Improving a minibinder against rubrerythrin

The target is rubrerythrin from an unclassified Paenibacillus, possibly a single domain of it: MYQAPSYWRSLYYMRVDFVPIWSTGFAKAVQLIKEAVQGERNDELFYNELINLAPSQEQAAIIESIRNDERAHNKMFREMYRALTGQEVTGVSS

The starting binder has 84 residues in three helices: SERKMLNFFKRLMREAKREIRKLKRKLKRAKKKSKAAREEIEIKIALTAIKNEKKFNVAMRVLKDEEIRKEVDKEFNKFLRIVD

Predicted structure:
């Protein structure tokens, strides 16, 4: 079972200064959205393989439901990228 | 059986550990340059840990075999030790 929130989460919040990231402007915001889209796609590949390996239809259906939620998130981030740049997400995963 | 799902998760953890080790090598080099460069890499390490925690949580929501669940938990904890 997943343990209580670990100290790396606390270190993350203690060490991260989001204000300078956002204050560096348009290019950084676009990069963060692109990274989010790429992360959602990698998660989709994980879900699809897990669905394929699930020994029961019940398990596969649960994983599929989770994947569909993540697809909605990916679509939203792609729309944000397009709105900000006028282009589709590009790079290694797109 | 759920054994194939476990083997897949083990492969994902090996890949995740490899990515963390790469980032830690970059962090070691960055510590001699600037605080900003170091912090950027630490953020990437944290994001990688959060992403893999999400995959662990999904696996634990769907796995039913108690022995397989114990093995998945063990593998994720090994990954967390590398993150630290």
């Amino acid at each position: 079972m997943y343990q209580a929130p670990s100290y790396w989460r606390s270190l993350y919040y203690m060490r991260v200064d989001f204000v300078p990231i956002w204050s560096t402007g348009f290019a950084k915001a676009v990069q963060l959205i692109k990274e989010a889209v790429q992360g959602e796609r990698n998660d989709e590949l994980f879900y699809n393989e897990l669905i394929n390996l699930a020994p029961s239809q019940e398990q596969a259906a649960i994983i599929e439901s989770i994947r569909n939620d993540e697809r909605a998130h990916n679509k939203m981030f792609r729309e944000m990228y397009r709105a900000l740049t006028g282009q589709e997400v590009t790079g290694v995963s797109s | 059986s759920e054994r194939k799902m476990l083997n897949f998760f083990k492969r994902l953890m090996r890949e995740a550990k490899r990515e963390i080790r790469k980032l830690k090598r970059k962090l070691k080099r960055a510590k001699k340059k600037s605080k900003a460069a170091r912090e950027e890499i630490e953020i990437k390490i944290a994001l990688t840990a959060i992403k893999n925690e999400k995959k662990f949580n999904v696996a634990m929501r769907v796995l039913k075999d108690e022995e397989i669940r114990k093995e998945v938990d063990k593998e994720f904890n090994k990954f967390l030790r590398i993150v630290d």

The site centers on a nonpolar patch on the target's helices, formed by Phe46, Tyr47, Leu50, Leu53, Ile62, Ile63 and Ile66 and bordered by the acidic Asp43 and Glu70. Binder helices 1 and 2 cover this patch, while helices 2 and 3 also reach Tyr2, Trp8 and their neighbors near the target's N-terminus. All structures and outcomes here are computed from a model, and none has been checked by measurement. Each variant is compared with the parent sequence, meaning the best design up to that point.

1. S1T, E39L and A46L are made together. Binder Ser1 grazes target Pro55, and on helix 2, Glu39 grazes target Arg15 while Ala46 rests against target Tyr12. Computed binding goes down sharply, and the changes are dropped. The model cannot place this variant reliably, so there are no contacts to show which change is responsible.

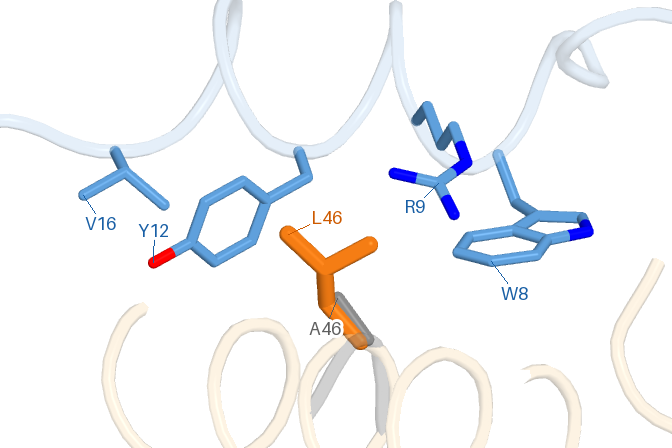
A46L, overlaid on the parent's pose near target Trp8, Arg9, Tyr12 and Val16, with the old side chain gray, the new one orange and target residues blue. The close-ups each come from a single predicted structure, whose polar contacts are dashed; the text follows the consensus of the predictions, so the two can differ.

2. E53K reverses a charge on binder helix 2, where Glu53 forms a salt bridge with target Arg9, hydrogen-bonds to target Tyr2 and lies against target Trp8. The change is predicted to be harmless, though it is not kept. Lys53 only brushes target Tyr13, and other binder contacts with target Trp8 and Tyr7 disappear. Losing these at no cost suggests that the target's N-terminal segment contributes little.

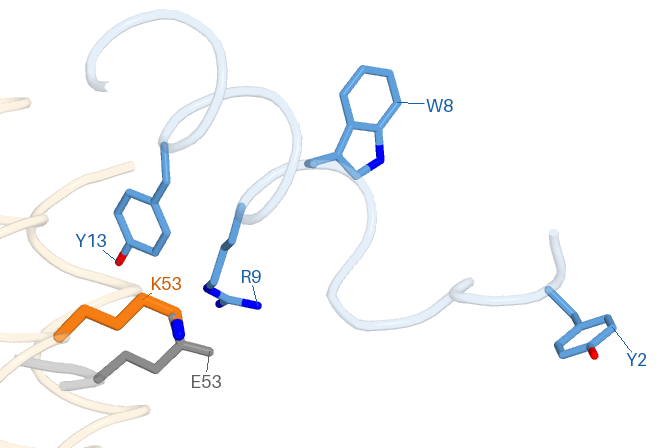
E53K beside target Tyr2, Trp8, Arg9 and Tyr13.

3. This variant combines I43F, V62I and L80M. On binder helix 2, Ile43 has no lasting partner, while Val62 sits against target Ile62 and Ile63 and makes a backbone hydrogen bond to target Gln59. Leu80, on helix 3, touches target Trp8. The variant ranks far lower and is discarded. No dependable binding arrangement emerges, leaving the cause unresolved.

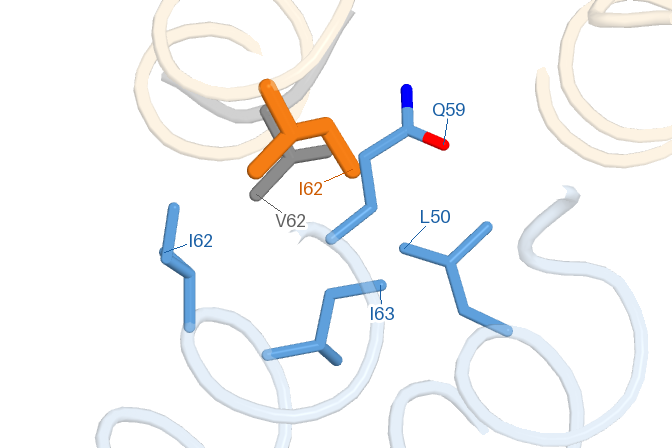
V62I among target Leu50, Gln59, Ile62 and Ile63.

4. L12T puts a smaller, partly polar side chain on binder helix 1, where Leu12 meets target Phe46. Computed binding goes up, and L12T enters the parent sequence. Thr12 still meets that ring. Elsewhere, binder Lys44 gains contact with target Glu35, while binder Phe8 leaves target Leu50 and binder Val58 leaves target Phe46. The smaller residue may let the helices settle differently on the site.

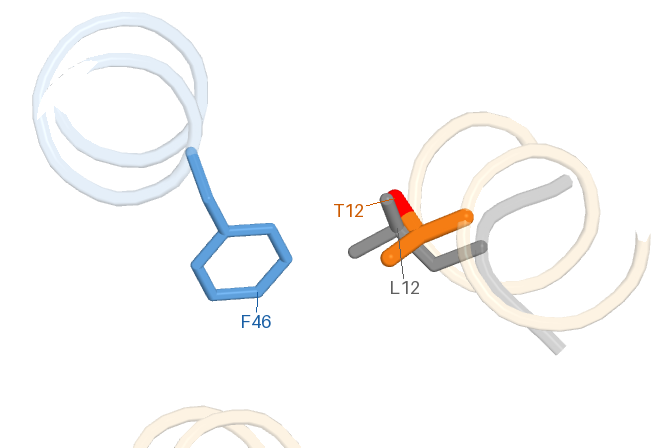
L12T next to target Phe46.

5. L80R places a charge on binder helix 3, where Leu80 now lies against target Tyr2 and Trp8. Computed binding holds steady, so the parent sequence stays. Arg80 touches target Pro5 instead, and binder Ala46 parts from target Tyr12. Contacts with these N-terminal aromatics again appear dispensable.

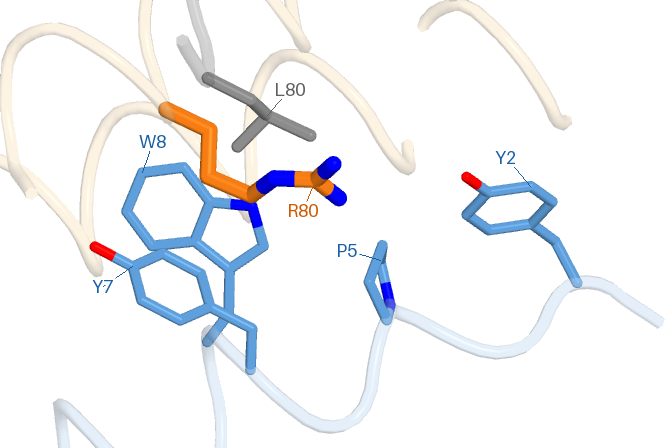
L80R with target Tyr2, Pro5, Tyr7 and Trp8.

6. A46F, F56Y and F76T alter the same face of the binder. Ala46 touches target Tyr12, and both Phe56 and Phe76 touch target Tyr2. The variant ranks about level with the parent sequence and is set aside. The binder shifts, bringing Phe46 against target Leu11, Phe18 and Leu32, Tyr56 against target Tyr2 and Trp8, and Thr76 against target Trp8. It seems to trade one set of contacts for another of similar worth.

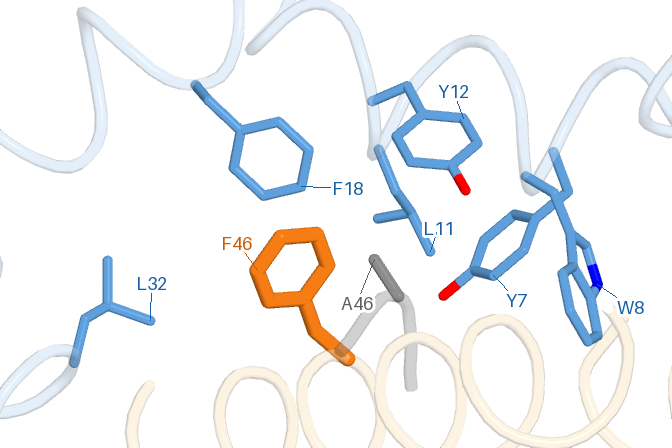
A46F near target Leu11, Tyr12, Phe18 and Leu32.

7. K4G, F8L and R61K all face the nonpolar patch. On binder helix 1, Lys4 touches target Leu53, and Phe8 covers target Phe46, Glu49 and Leu53. On helix 2, Arg61 lies along target Ile66. The combination is predicted to strengthen binding, and all three changes are carried forward. Leu8 keeps the ring's partners and adds target Leu50, Gly4 only skims target Leu53, and Lys61 moves to target Ile62. Binder Ser1 and Lys51 gain hydrogen bonds to the target backbone at Leu53 and Ala36 respectively, while helix 3 loses contacts with target Tyr2. Less bulk may allow a closer fit, but no single change can be credited.

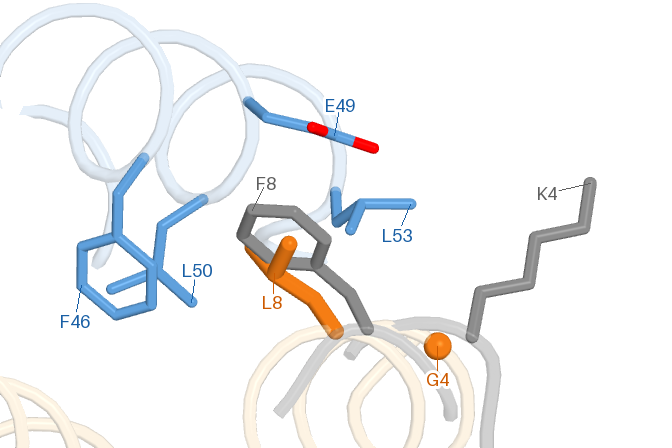
F8L and K4G beside target Phe46, Glu49, Leu50 and Leu53.

8. D73E lengthens an acidic side chain on binder helix 3 that hydrogen-bonds to target Gln3. The predicted effect is neutral, and Asp73 stays. Glu73 makes only glancing contact with target Met1 and Tyr2, while binder Glu40 gains a hydrogen bond to target Gln31. The loss and gain may offset each other.

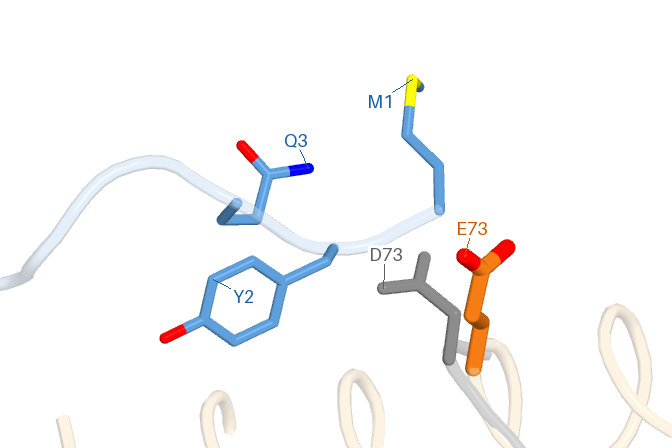
D73E near target Met1, Tyr2 and Gln3.

9. L47M, K55I and F56S all lie on binder helix 2. Leu47 touches target Glu35, and Phe56 now has no regular partner. Lys55 stretches across target Phe46 and Tyr47 and forms a salt bridge with target Asp43. These changes are predicted to weaken binding greatly and are dropped. The binder shifts, with Met47 meeting target Leu32 and Ala36, Ile55 retaining only target Phe46, and Ser56 still unengaged. The salt bridge from binder Glu39 to target Lys28 also goes. Removing the charge beside target Asp43 is a plausible cause, though it is not isolated.

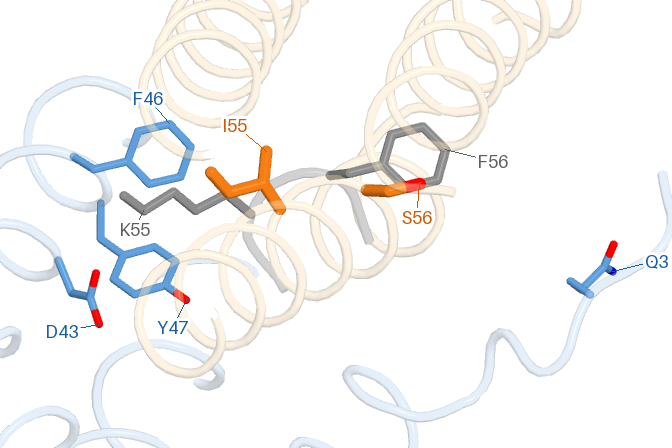
K55I and F56S with target Gln3, Asp43, Phe46 and Tyr47.

10. I50V, K55E and K61E make binder helix 2 more acidic. Ile50 now lacks a stable contact, Lys55 pairs with target Asp43, and Lys61 touches target Ile62. Computed binding goes down steeply, leaving the parent sequence in place. Val50 remains unengaged and Glu61 keeps its neighbor, but Glu55 sits close to the negative charge of target Asp43. The binder shifts, and its Lys51 loses target Ala36. Repulsion is a likely contributor, and both variants lacking Lys55 fit a need for positive charge here.

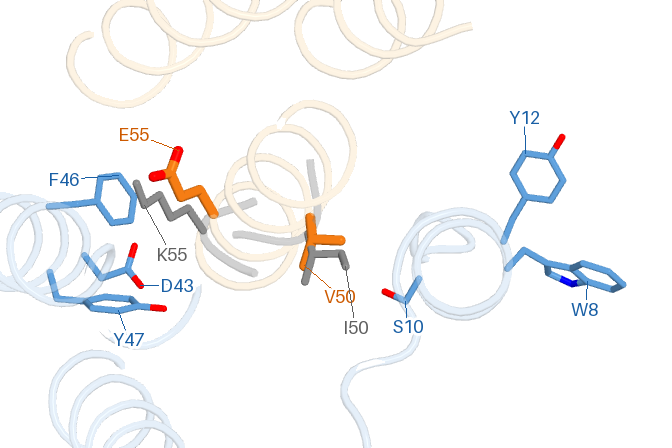
K55E and I50V with target Trp8, Tyr12, Asp43, Phe46 and Tyr47.

11. L8E, I50E and V58Y replace three aliphatic binder residues. Leu8 covers target Phe46, Glu49, Leu50 and Leu53, Ile50 has no consistent partner, and Val58 nestles among target Tyr47, Ile63 and Ile66. The set is predicted to be very harmful and is not kept. Glu8 has the same neighbors, but brings a charge onto nonpolar surface beside the like charge of target Glu49. Glu50 grazes target Arg9, and Tyr58 loses target Ile63. An unfavorable setting for Glu8 and crowding by Tyr58 could both contribute.

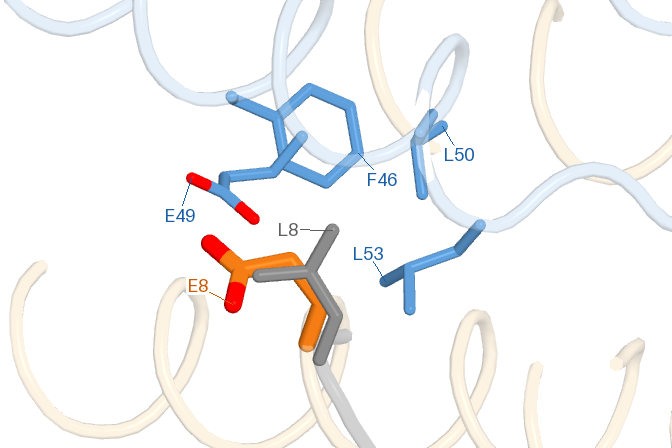
L8E among target Phe46, Glu49, Leu50 and Leu53.

12. L47V shortens the binder helix 2 residue that rests on target Glu35. This variant ranks higher and becomes the parent sequence. Val47 keeps that contact, binder Lys44 gains a salt bridge with the same glutamate, and target Gln31 picks up a backbone hydrogen bond from binder Glu40 and a contact with binder Ile43. The shorter side chain probably lets this stretch of helix approach more closely.

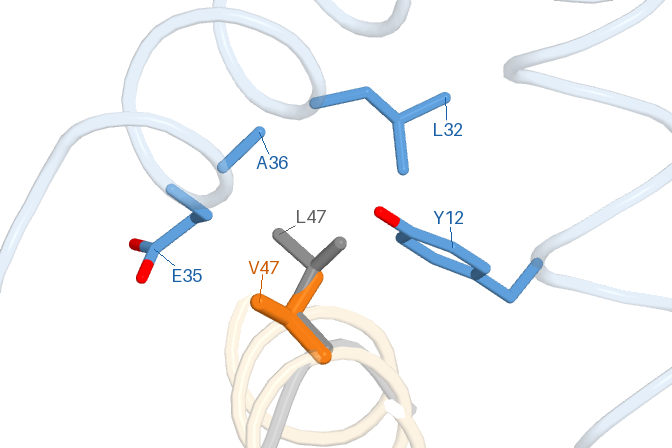
L47V near target Leu32, Glu35 and Ala36.

13. K51R, V58A and V83T come together. Binder Lys51 pairs with target Asp43 and hydrogen-bonds to the target backbone at Glu35, Ala36 and Gln38. Binder Val58 touches target Tyr47, Ile63 and Ile66, and Val83, on helix 3, touches target Trp8. The changes are predicted to be helpful, and all join the parent sequence. Arg51 keeps the salt bridge but bonds to the target backbone at Gly39 and Ser94. Ala58 retains only target Ile66, and Thr83 makes no lasting contact. Binder Phe9 reaches target Phe46, while Lys55 leaves target Tyr47. Arginine's broad hydrogen-bonding group may suit this spot, though the smaller Ala58 could matter too.

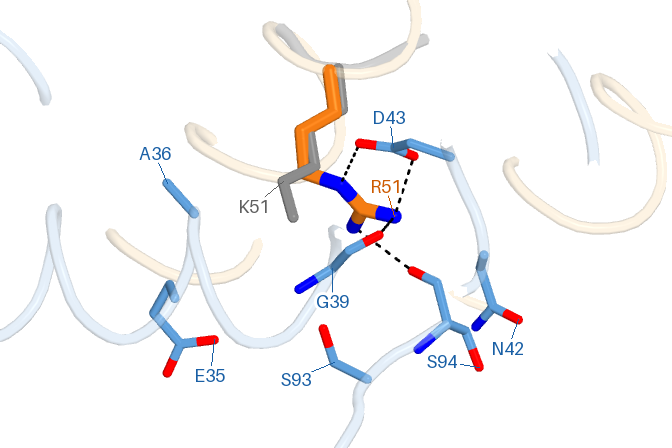
K51R with target Glu35, Ala36, Gly39, Asp43 and Ser94.

14. E40K, R51K and K54R exchange charged residues on binder helix 2. Glu40 makes a backbone hydrogen bond to target Gln31, Arg51 pairs with target Asp43, and Lys54 pairs with target Glu70. Computed binding goes down, and the parent sequence stands. Lys40 still touches its partner but loses the hydrogen bond, and Lys51 resumes its earlier contacts. Arg54 keeps the salt bridge but comes close to target Arg15. That repulsion may hurt, as may the other two changes.

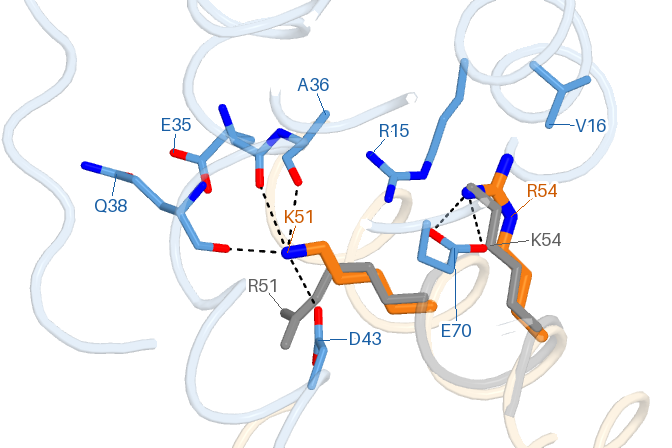
R51K and K54R with target Arg15, Glu35, Ala36, Asp43 and Glu70.

15. K44H replaces the binder helix 2 lysine that forms a salt bridge with target Glu35. Predicted binding is essentially unchanged, and Lys44 is retained. His44 touches the glutamate without the salt bridge, suggesting that contact is enough here.

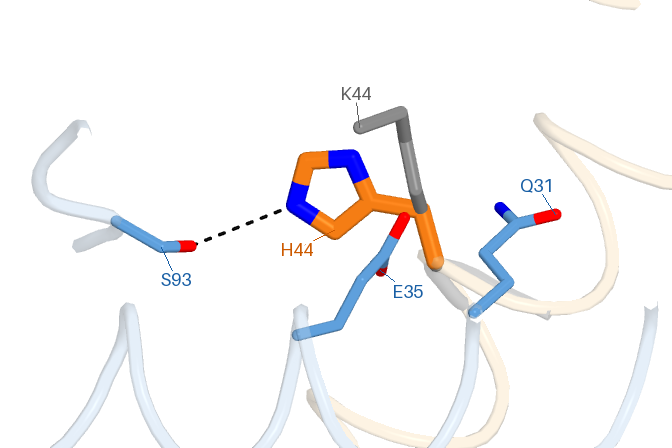
K44H beside target Gln31, Glu35 and Ser93.

16. A46I enlarges a binder helix 2 residue that no longer has a regular target partner. The variant ranks about the same and is not adopted. Ile46 reaches target Phe18, and binder Lys64 gains a salt bridge with target Glu58. These contacts apparently add little, perhaps because they lie at the interface's edges.

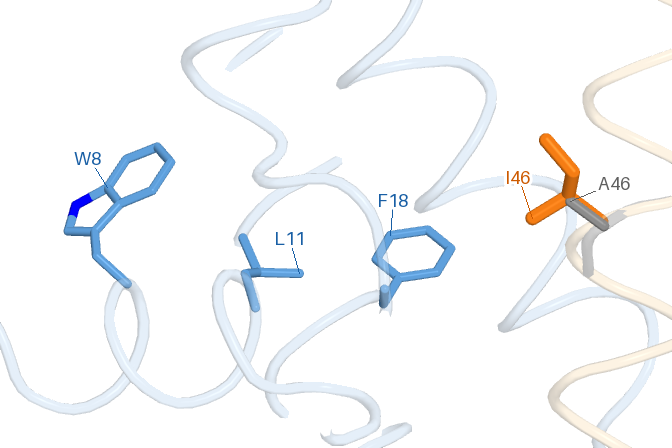
A46I near target Trp8, Leu11 and Phe18.

The best design overall is variant 13, carrying K4G, F8L, L12T, L47V, K51R, V58A, R61K and V83T. It ranks far higher than the start, and its interface is predicted with confidence.

Its sequence is: SERGMLNLFKRTMREAKREIRKLKRKLKRAKKKSKAAREEIEIKIAVTAIRNEKKFNAAMKVLKDEEIRKEVDKEFNKFLRITD

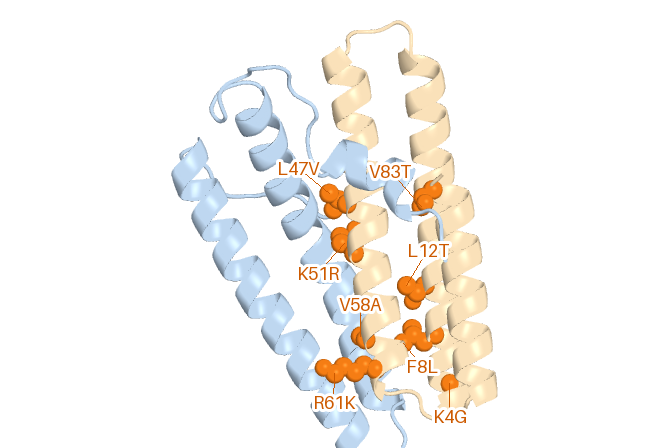
The whole final complex, with the target pale blue, the binder pale orange and side chains that differ from the start as orange spheres.

The predictions favor an interface carried by binder helices 1 and 2, with nonpolar surface of modest bulk over the target's patch. Binder Met5, Leu8, Phe9 and Thr12 cover target Phe46, Leu50 and Leu53, while binder Ala58, Lys61 and Val62 cover target Ile62, Ile63 and Ile66. Binder Ile43 and Val47 extend the contact to target Leu32. Smaller side chains at binder positions 12 and 47 are each predicted to help alone, whereas those at 4, 8, 58 and 61 are supported only in combination.

The predictions also favor long, positively charged side chains opposite the target's acidic border: binder Arg51 and Lys55 at target Asp43, and binder Lys54 at target Glu70. Contacts with the target's N-terminal aromatics and the salt bridge from binder position 44 appear optional. Judging from variants with several changes, the things to avoid are losing the positive charge at binder position 55, placing an acid at 8 or 55, and possibly a large ring at 58 or an arginine at 54.